User: The target is UPF0235 protein AMJ83_07350, from Bacteria division WOR-3.

Target sequence: MYLRIRVVPRSKQTEIKELAHNHLRVRVLSPPTDNRANKELVAILARYYNKPESSISIKKGLKSRDKLVEIQD

Starting nanobody: DVQLVESGGGLVQPGGSLRLSCAASGRTFSNYAMGWFRQAPGKEREFVVAISSDGSTEDAVSLEGRFTISRDNAKNTVYLQINSLRPEDTAVYYCASGYIFRLISGSFKLIILYWGQGTLVTVSS

Backbone model:
């Protein structure tokens, strides 16, 4: 499964907002530095989709707020 | 980790009111959405009400607005006010914390990270 993710780092609250089918805006608490926002994003998606973090990978946009994320079944 | 401890459960008469409290400890409380769930004997745990960190709330429509959630970030505490109690409200009430999934409609669901141990509410005629 593939998701389009807009990441909003340095938020006061964690939130997933549905923008469209498989297109989410994810607010994370972490700053964008040192891969912290990416690690937090993976944890949030793992919990929401009830999947291991190992099944979730950022395919595009590692250093971008706009990401393509894969969740393996 | 976040630890949640509920209190305020007990025996009440139908038509009465009860206020439950949930004390949170651990990580920063103000970053979490909070909620209340309940589990009646022989039934699945069900959603009652939730409050986001910005104060917006969602409640189960079937409960007809009898359940009101509030939060006090200075005390790291969330409350559940239950009014017009009925025998079918008898359950173990659980505090929960986590983050929200906001639907396109603007309503939200609580995504649970942590559960409390529960407090029993008994409504007897």
């Amino acid at each position: 499964m593939y998701l389009r993710i807009r990441v909003v780092p340095r938020s006061k609250q964690t939130e997933i907002k549905e923008l469209a089918h498989n297109h989410l805006r994810v607010r994370v608490l972490s700053p964008p530095t040192d891969n912290r926002a990416n690690k937090e994003l993976v944890a949030i998606l793992a919990r929401y989709y009830n999947k291991p973090e190992s099944s979730i990978s950022i395919k595009k946009g590692l250093k971008s707020r706009d990401k393509l994320v894969e969740i393996q079944d | 980790d976040v630890q949640l401890v509920e209190s305020g459960g007990g025996l009440v008469q139908p038509g009465g009111s009860l206020r439950l409290s949930c004390a949170a400890s651990g990580r920063t409380f103000s970053n979490y959405a909070m909620g209340w769930f309940r589990q009646a004997p022989g039934k699945e745990r069900e959603f009652v009400v939730a409050i986001s960190s910005d104060g917006s709330t969602e409640d189960a429509v079937s409960l007809e607005g009898r359940f009101t959630i509030s939060r006090d970030n200075a005390k790291n505490t969330v409350y559940l006010q239950i009014n017009s109690l009925r025998p079918e409200d008898t359950a173990v009430y659980y505090c929960a914390s986590g983050y929200i999934f906001r639907l396109i409609s603007g309503s939200f669901k609580l995504i649970i990270l942590y559960w409390g141990q529960g407090t029993l509410v008994t409504v007897s005629s």

Advisor: Structures and outcomes here are computed rather than measured, with each verdict on binding predicted from how a modeled interface scores.

User: The first round makes Tyr99Trp, Phe101Met and Leu113Tyr in the binder's CDR3. What happens?

Advisor: It is a large predicted loss. Trp99 still touches target Thr14 and Ile44, but gives up tyrosine's packing against Ile16 and Arg47 and its hydrogen bond to the Ile44 backbone. Met101 no longer reaches target Leu24, while Tyr113 stays against target Arg47. Losing the tyrosine plausibly matters, though no change is tested alone.

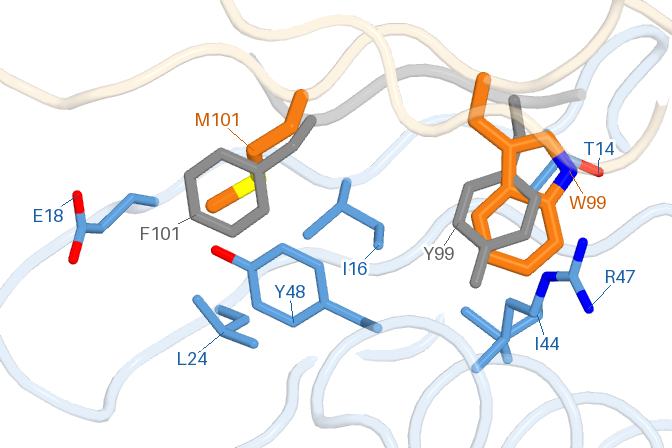
Tyr99Trp and Phe101Met, with old side chains gray, new ones orange, and target residues including Thr14, Ile16, Leu24 and Ile44 blue. Only one of the repeated predictions is pictured each time, with dashes for its possible hydrogen bonds; the text goes by what most predictions agree on, which may be fewer bonds.

User: What about Ile104Ser, Ile111Thr and Leu113Ile, also in CDR3?

Advisor: They score far below the start, which remains the working design. Originally, Ile104 rests on target Glu18 and Leu19, Ile111 on target Tyr48, and Leu113 on target Arg47. The variant cannot be placed reliably, so a cost from shedding hydrophobic surface is only an inference.

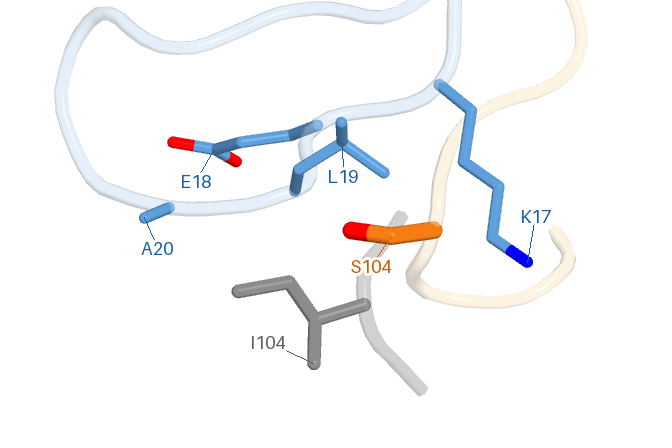
Ile104Ser beside target Lys17, Glu18, Leu19 and Ala20.

User: And Asp54Asn in CDR2 with Ile100Met in CDR3?

Advisor: The pair is expected to hurt badly. In the working design, Asp54 grazes target Gln13, while Ile100 lies against target Glu15 and bonds backbone to backbone with Ile16. No dependable arrangement emerges for the variant, leaving the cause unclear.

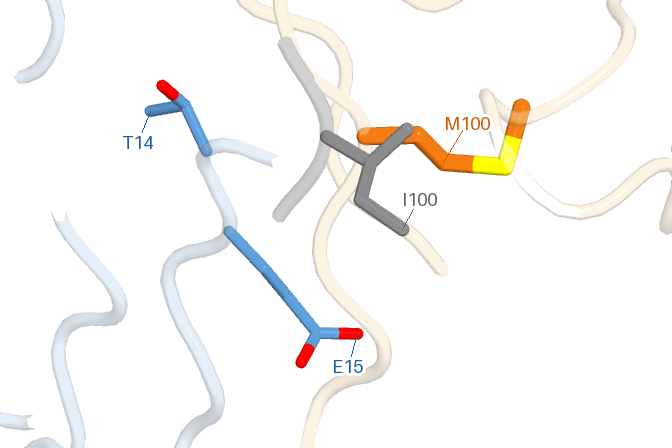
Ile100Met laid onto the earlier design's pose, near target Thr14 and Glu15.

User: How do Asn31Gln in CDR1, Ser53Ala in CDR2 and Phe101Asn fare?

Advisor: They are predicted to diminish binding sharply. Gln31 trades a hydrogen bond to the target's Lys12 backbone for bonds to Ser11 and Thr14, and Ala53 cannot keep serine's bond to target Gln13. Asn101 retains target Tyr48 but loses Ile16, Glu18 and Leu24, and binder Arg102 loses its backbone bond to target Glu18. A polar amide may suit this largely hydrophobic patch poorly.

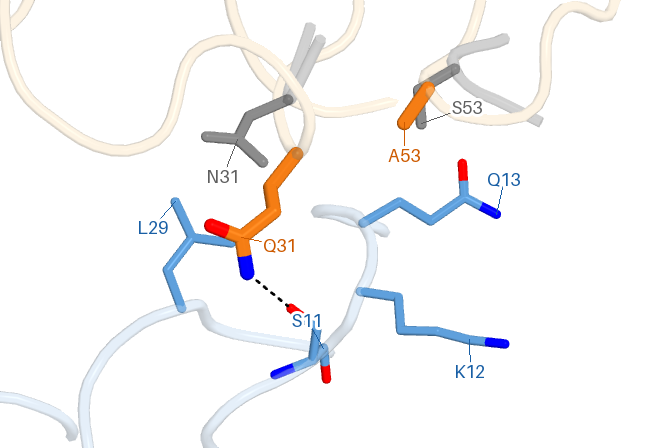
Asn31Gln and Ser53Ala with target Ser11, Lys12, Gln13 and Leu29.

User: What comes of Asn31Glu and Ile104Phe?

Advisor: A large predicted loss. Asn31 normally bonds to the target's Lys12 backbone and touches Leu29, while Ile104 sits on target Glu18 and Leu19. The changes add charge and bulk, but without a trustworthy model of the complex, neither can be blamed.

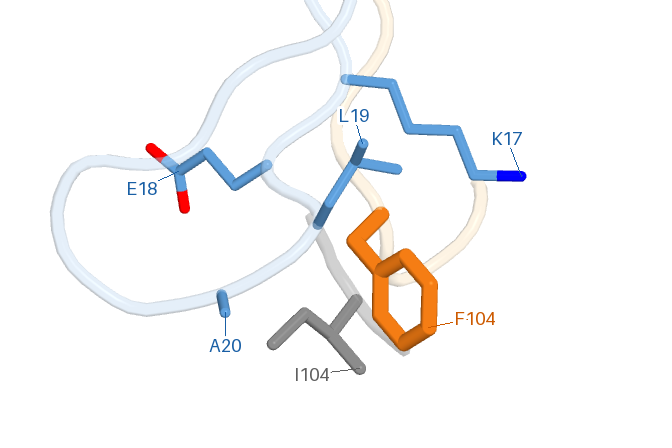
Ile104Phe near target Lys17, Glu18, Leu19 and Ala20.

User: The next round combines Asp54Asn, Phe101Ala and Ile104Thr. How does it compare?

Advisor: It scores about level with the working design, which is kept. Position 54 still only brushes target Gln13. Ala101 keeps target Ile16 and Tyr48 while losing Glu18 and Leu24, and Thr104 keeps target Glu18 but loses Leu19. This suggests that the aromatic ring at binder position 101 is dispensable.

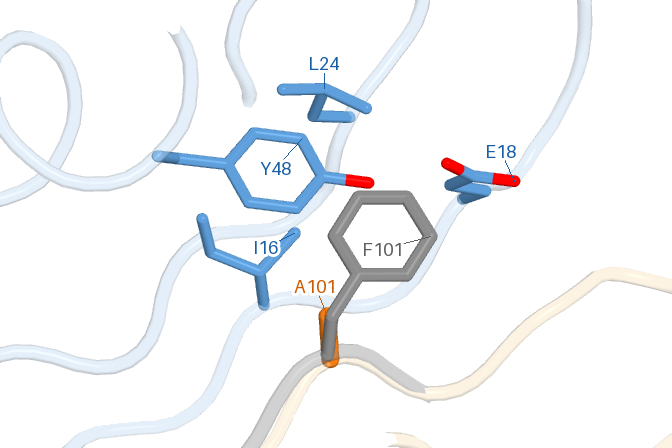
Phe101Ala among target Ile16, Glu18, Leu24 and Tyr48.

User: What do Ser53Ala, Tyr99Thr and Ile100Leu do?

Advisor: They are expected to hurt. Thr99 hydrogen-bonds to target Thr14 and touches Glu15, but no longer spans from Ile16 on the target's strand to Ile44 and Arg47 on its helix. Ala53 loses the bond to target Gln13, and Leu100 keeps its backbone pairing but leaves target Glu15. New contacts from binder Asn31 and Ile104 apparently do not compensate.

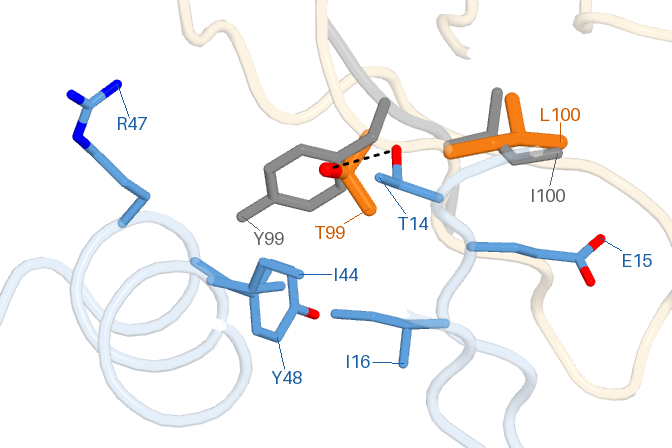
Tyr99Thr and Ile100Leu with target Thr14, Glu15, Ile16, Ile44 and Arg47.

User: How about Phe101Val with Leu103Phe in CDR3?

Advisor: This is a predicted gain, and it becomes the working design. Val101 holds on to target Ile16 and Tyr48 while letting go of Glu18 and Leu24. Phe103 settles against target Glu18, which leucine hardly reaches. A compact hydrophobic residue may suffice at 101 while the new ring covers the strand, but their contributions cannot be separated.

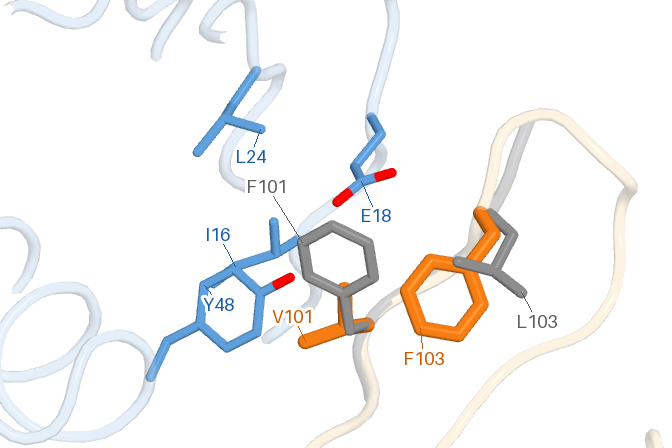
Phe101Val and Leu103Phe with target Ile16, Glu18, Leu24 and Tyr48.

User: From there, what about Asn31Ser, Ile100Thr and Arg102Trp?

Advisor: They are predicted to boost binding, and all three join the working design. Trp102, in CDR3, replaces arginine's salt bridge to target Glu15 with a hydrogen bond and lies across Glu15 and Lys17, keeping the backbone bonds to Ile16 and Glu18. Ser31 and Thr100 retain their bonds to the target backbone but stop touching its Leu29 and Glu15, respectively. The broad indole may suit the aliphatic stems of those charged side chains, though the gain belongs to the set.

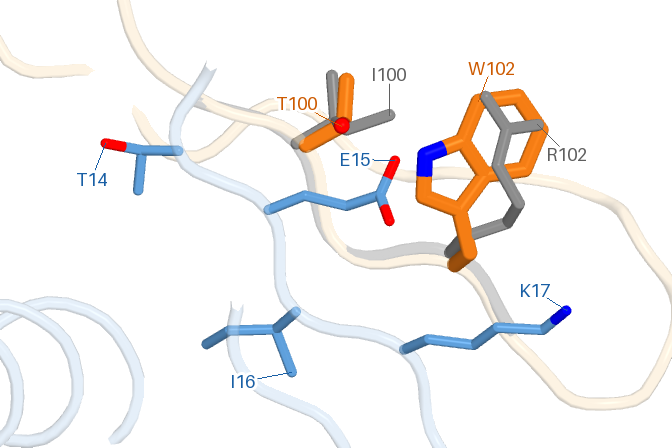
Arg102Trp and Ile100Thr beside target Thr14, Glu15, Ile16 and Lys17.

User: What is the effect of Ser53Thr with Lys109Arg in CDR3?

Advisor: Predicted binding is essentially unchanged, so neither is carried forward. Thr53 packs and hydrogen-bonds with target Gln13, which serine now only skims, and position 109 stays at the fringe of target Tyr48. An added hydrogen bond need not bring a net benefit.

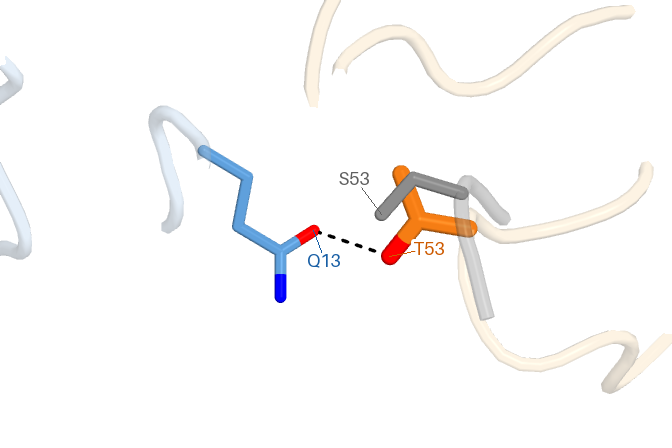
Ser53Thr next to target Gln13.

User: And Ile111Thr with Leu113Tyr?

Advisor: That pair scores below the working design. Ile111 rests on target Arg47 and Tyr48, whereas threonine keeps only Arg47. Tyr113 exchanges leucine's packing against target Arg47 for glancing contact with Thr14, Ile44 and Arg47. Looser coverage of the helix is a likely explanation.

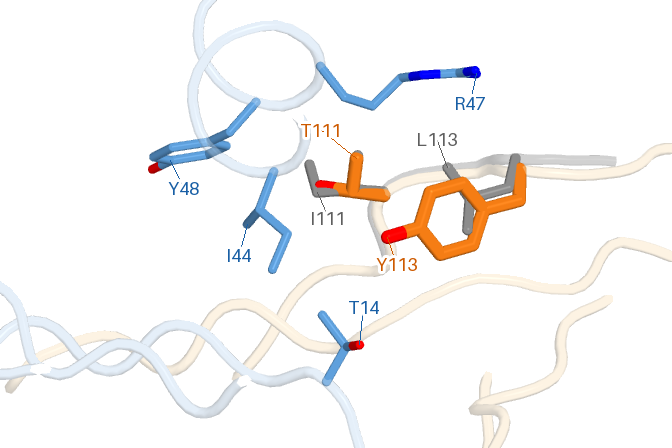
Ile111Thr and Leu113Tyr with target Thr14, Ile44, Arg47 and Tyr48.

User: What happens with Trp102Arg and Leu113Gln?

Advisor: The result is a predicted loss. Arg102 restores the salt bridge to target Glu15 and keeps the backbone pairing and Lys17 contact, but lacks tryptophan's packing against Glu15. Gln113 still meets target Arg47. Packing may be worth more than charge pairing here, although the polar glutamine could also be responsible.

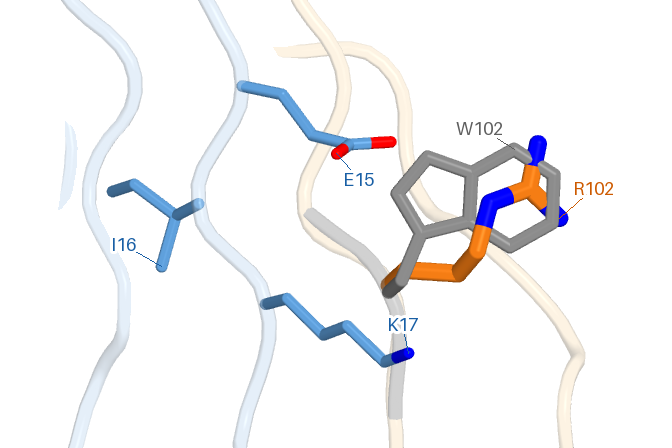
Trp102Arg beside target Glu15, Ile16 and Lys17.

User: How does the round with Ser53Leu, Trp102Val and Ile112Ala go?

Advisor: It is predicted to diminish binding. Leu53 makes fuller contact with target Gln13, and Ala112 in CDR3 preserves the bond from its backbone to target Arg47. Val102 still touches target Glu15 and Lys17 but cannot hydrogen-bond through its side chain, which, along with its smaller surface, may contribute.

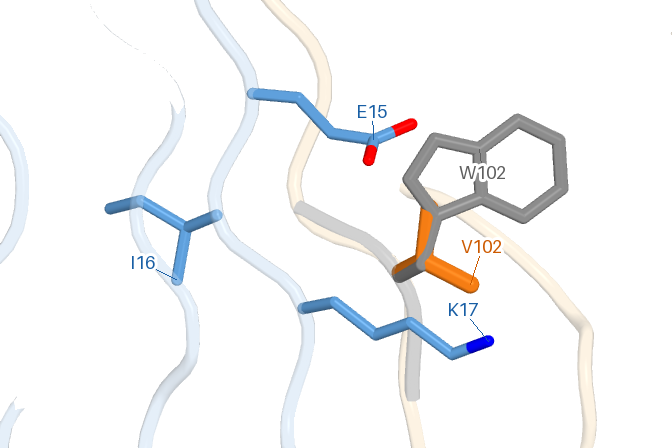
Trp102Val with target Glu15, Ile16 and Lys17.

User: What about Ile104Pro and Leu113Phe?

Advisor: They score far below the working design. Pro104 loses target Leu19 and scarcely reaches Glu18, while Phe113 stays against target Arg47. Proline restricts the backbone, so it might strain the neighboring stretch that pairs with the target's strand.

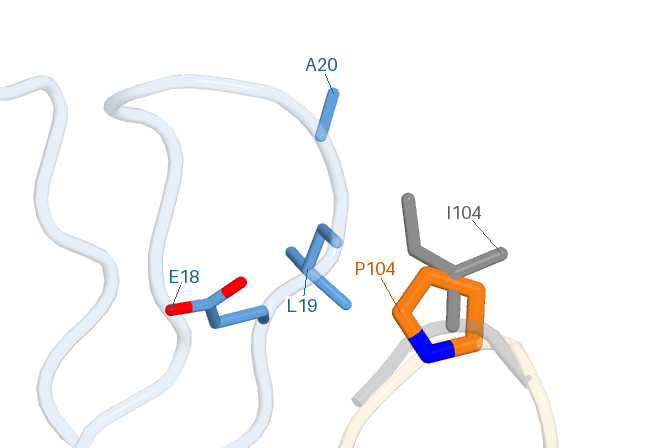
Ile104Pro near target Glu18, Leu19 and Ala20.

User: And Phe103Val with Ile111Tyr?

Advisor: These are expected to hurt greatly. Val103 nearly loses touch with target Glu18. Tyr111 keeps target Arg47 and Tyr48 and adds a bond to the Arg47 backbone, but binder Tyr99 loses target Ile16 and its bonds to the Ile44 and Tyr48 backbones. The larger residue at 111 may be unsettling Tyr99.

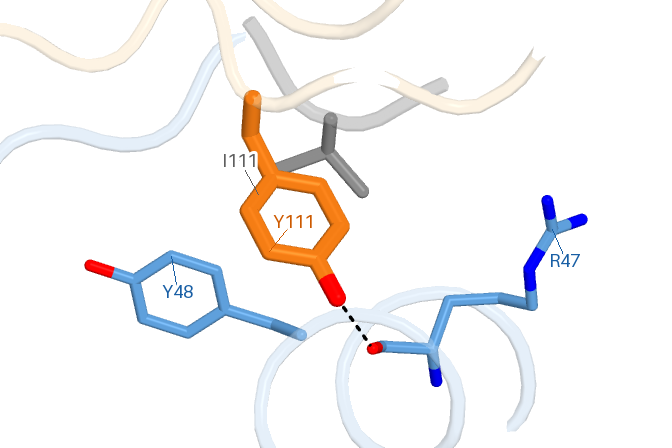
Ile111Tyr against target Arg47 and Tyr48.

User: What do the predictions say about Ser53Thr and Tyr99Lys?

Advisor: They show a large predicted loss. Tyr99 lies against target Thr14, Ile16 and Ile44 and bonds to the helix backbone, whereas the variant has no reliable placement. Ser53Thr, near target Gln13, also appears in a neutral round, so suspicion falls on putting a charged lysine in this partly hydrophobic site.

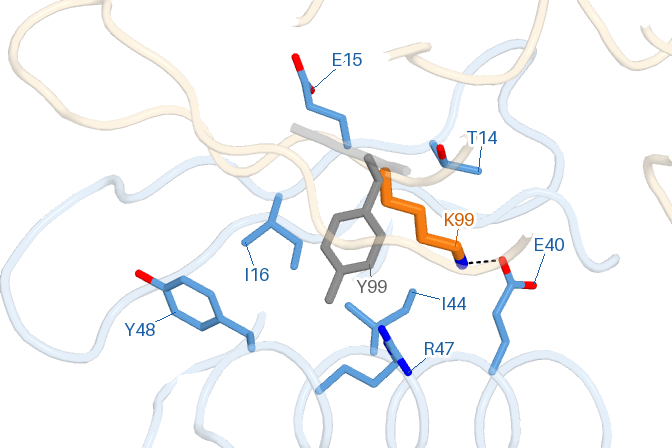
Tyr99Lys among target Thr14, Ile16, Glu40, Ile44 and Tyr48.

User: How do Phe103Leu, Ile104Arg and Ile111Val compare?

Advisor: They score about the same, and the working design stands. Leu103 draws back from target Glu18 and Val111 loses target Tyr48, while Arg104 extends along target Glu18 and Leu19 to Ala20. Its longer reach may offset the lost packing.

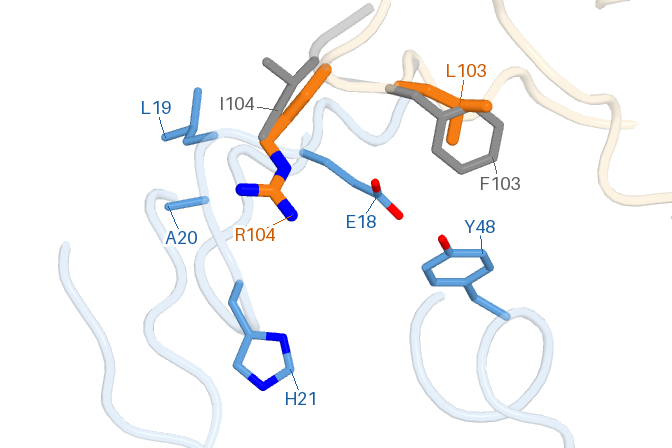
Ile104Arg and Phe103Leu with target Glu18, Leu19, Ala20, His21 and Tyr48.

User: What follows from Ser31Thr, Trp102Leu and Ile111Asp?

Advisor: A steep predicted loss. The replaced residues contact the target at Lys12, along its strand, and at Arg47 and Tyr48, respectively, and the new complex is too uncertain to read. Removing the indole or putting a charge in place of hydrophobic Ile111 could each be costly.

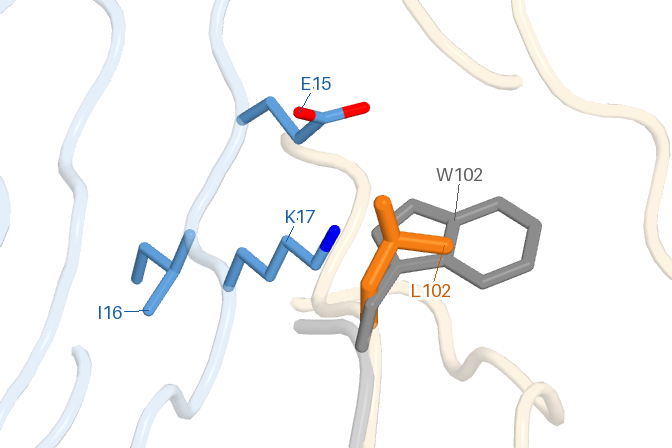
Trp102Leu near target Glu15, Ile16 and Lys17.

User: And Ser31Glu with Val101His?

Advisor: The pair is predicted to diminish binding severely. Ser31 bonds to the target's Lys12 backbone and Val101 nestles against target Ile16 and Tyr48, but their replacements cannot be positioned with confidence. Both rounds with glutamate at 31 fare badly, as does the other with a polar residue at 101, so either change may be at fault.

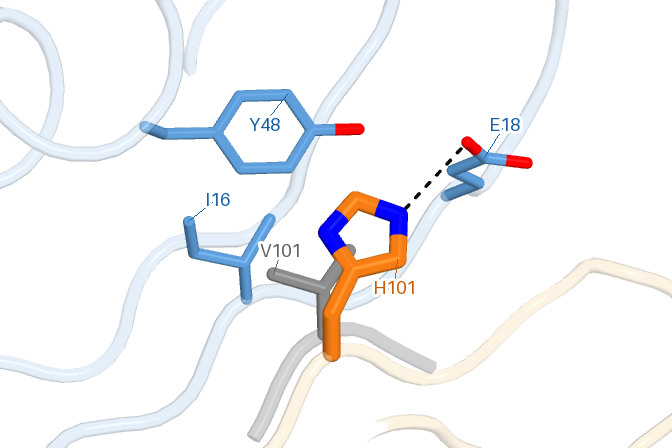
Val101His with target Ile16, Glu18 and Tyr48.

User: Which design comes out best overall?

Advisor: The working design carrying Asn31Ser, Ile100Thr, Phe101Val, Arg102Trp and Leu103Phe. It scores above the start, and its interface is predicted with confidence.

Final sequence: DVQLVESGGGLVQPGGSLRLSCAASGRTFSSYAMGWFRQAPGKEREFVVAISSDGSTEDAVSLEGRFTISRDNAKNTVYLQINSLRPEDTAVYYCASGYTVWFISGSFKLIILYWGQGTLVTVSS

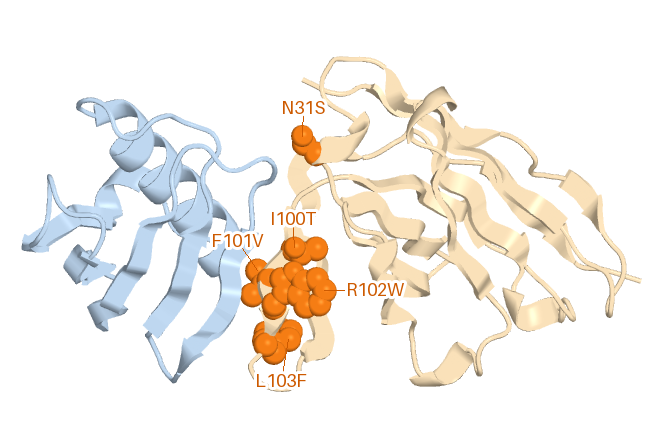
The whole final complex, with the target pale blue, the binder pale orange, and side chains that differ from the start as orange spheres.

User: What does this target want from a binder?

Advisor: The predictions favor a CDR3 that pairs with the target's strand and covers the adjacent helix, though every preference is inferred from grouped changes. The backbones of binder positions 100 and 102 supply the pairing, at target Ile16 and Glu18. Binder Tyr99 bridges strand and helix, and every round replacing it scores lower.

Along the strand, they favor a compact hydrophobic residue such as valine at 101, tryptophan at 102 over target Glu15 and Lys17, and phenylalanine at 103 against target Glu18. Isoleucine suits 104, with threonine and arginine tolerated in combination. Binder Ile111 and Leu113 provide aliphatic cover for the helix around target Arg47 and Tyr48, and a small polar residue at 31 bonds to the target's Lys12 backbone.

The predictions argue against polar residues at 101 or 111, tyrosine at 111, aromatics at 113, glutamate at 31, and proline, serine or phenylalanine at 104. Extra contact between CDR2 and target Gln13 shows no predicted benefit.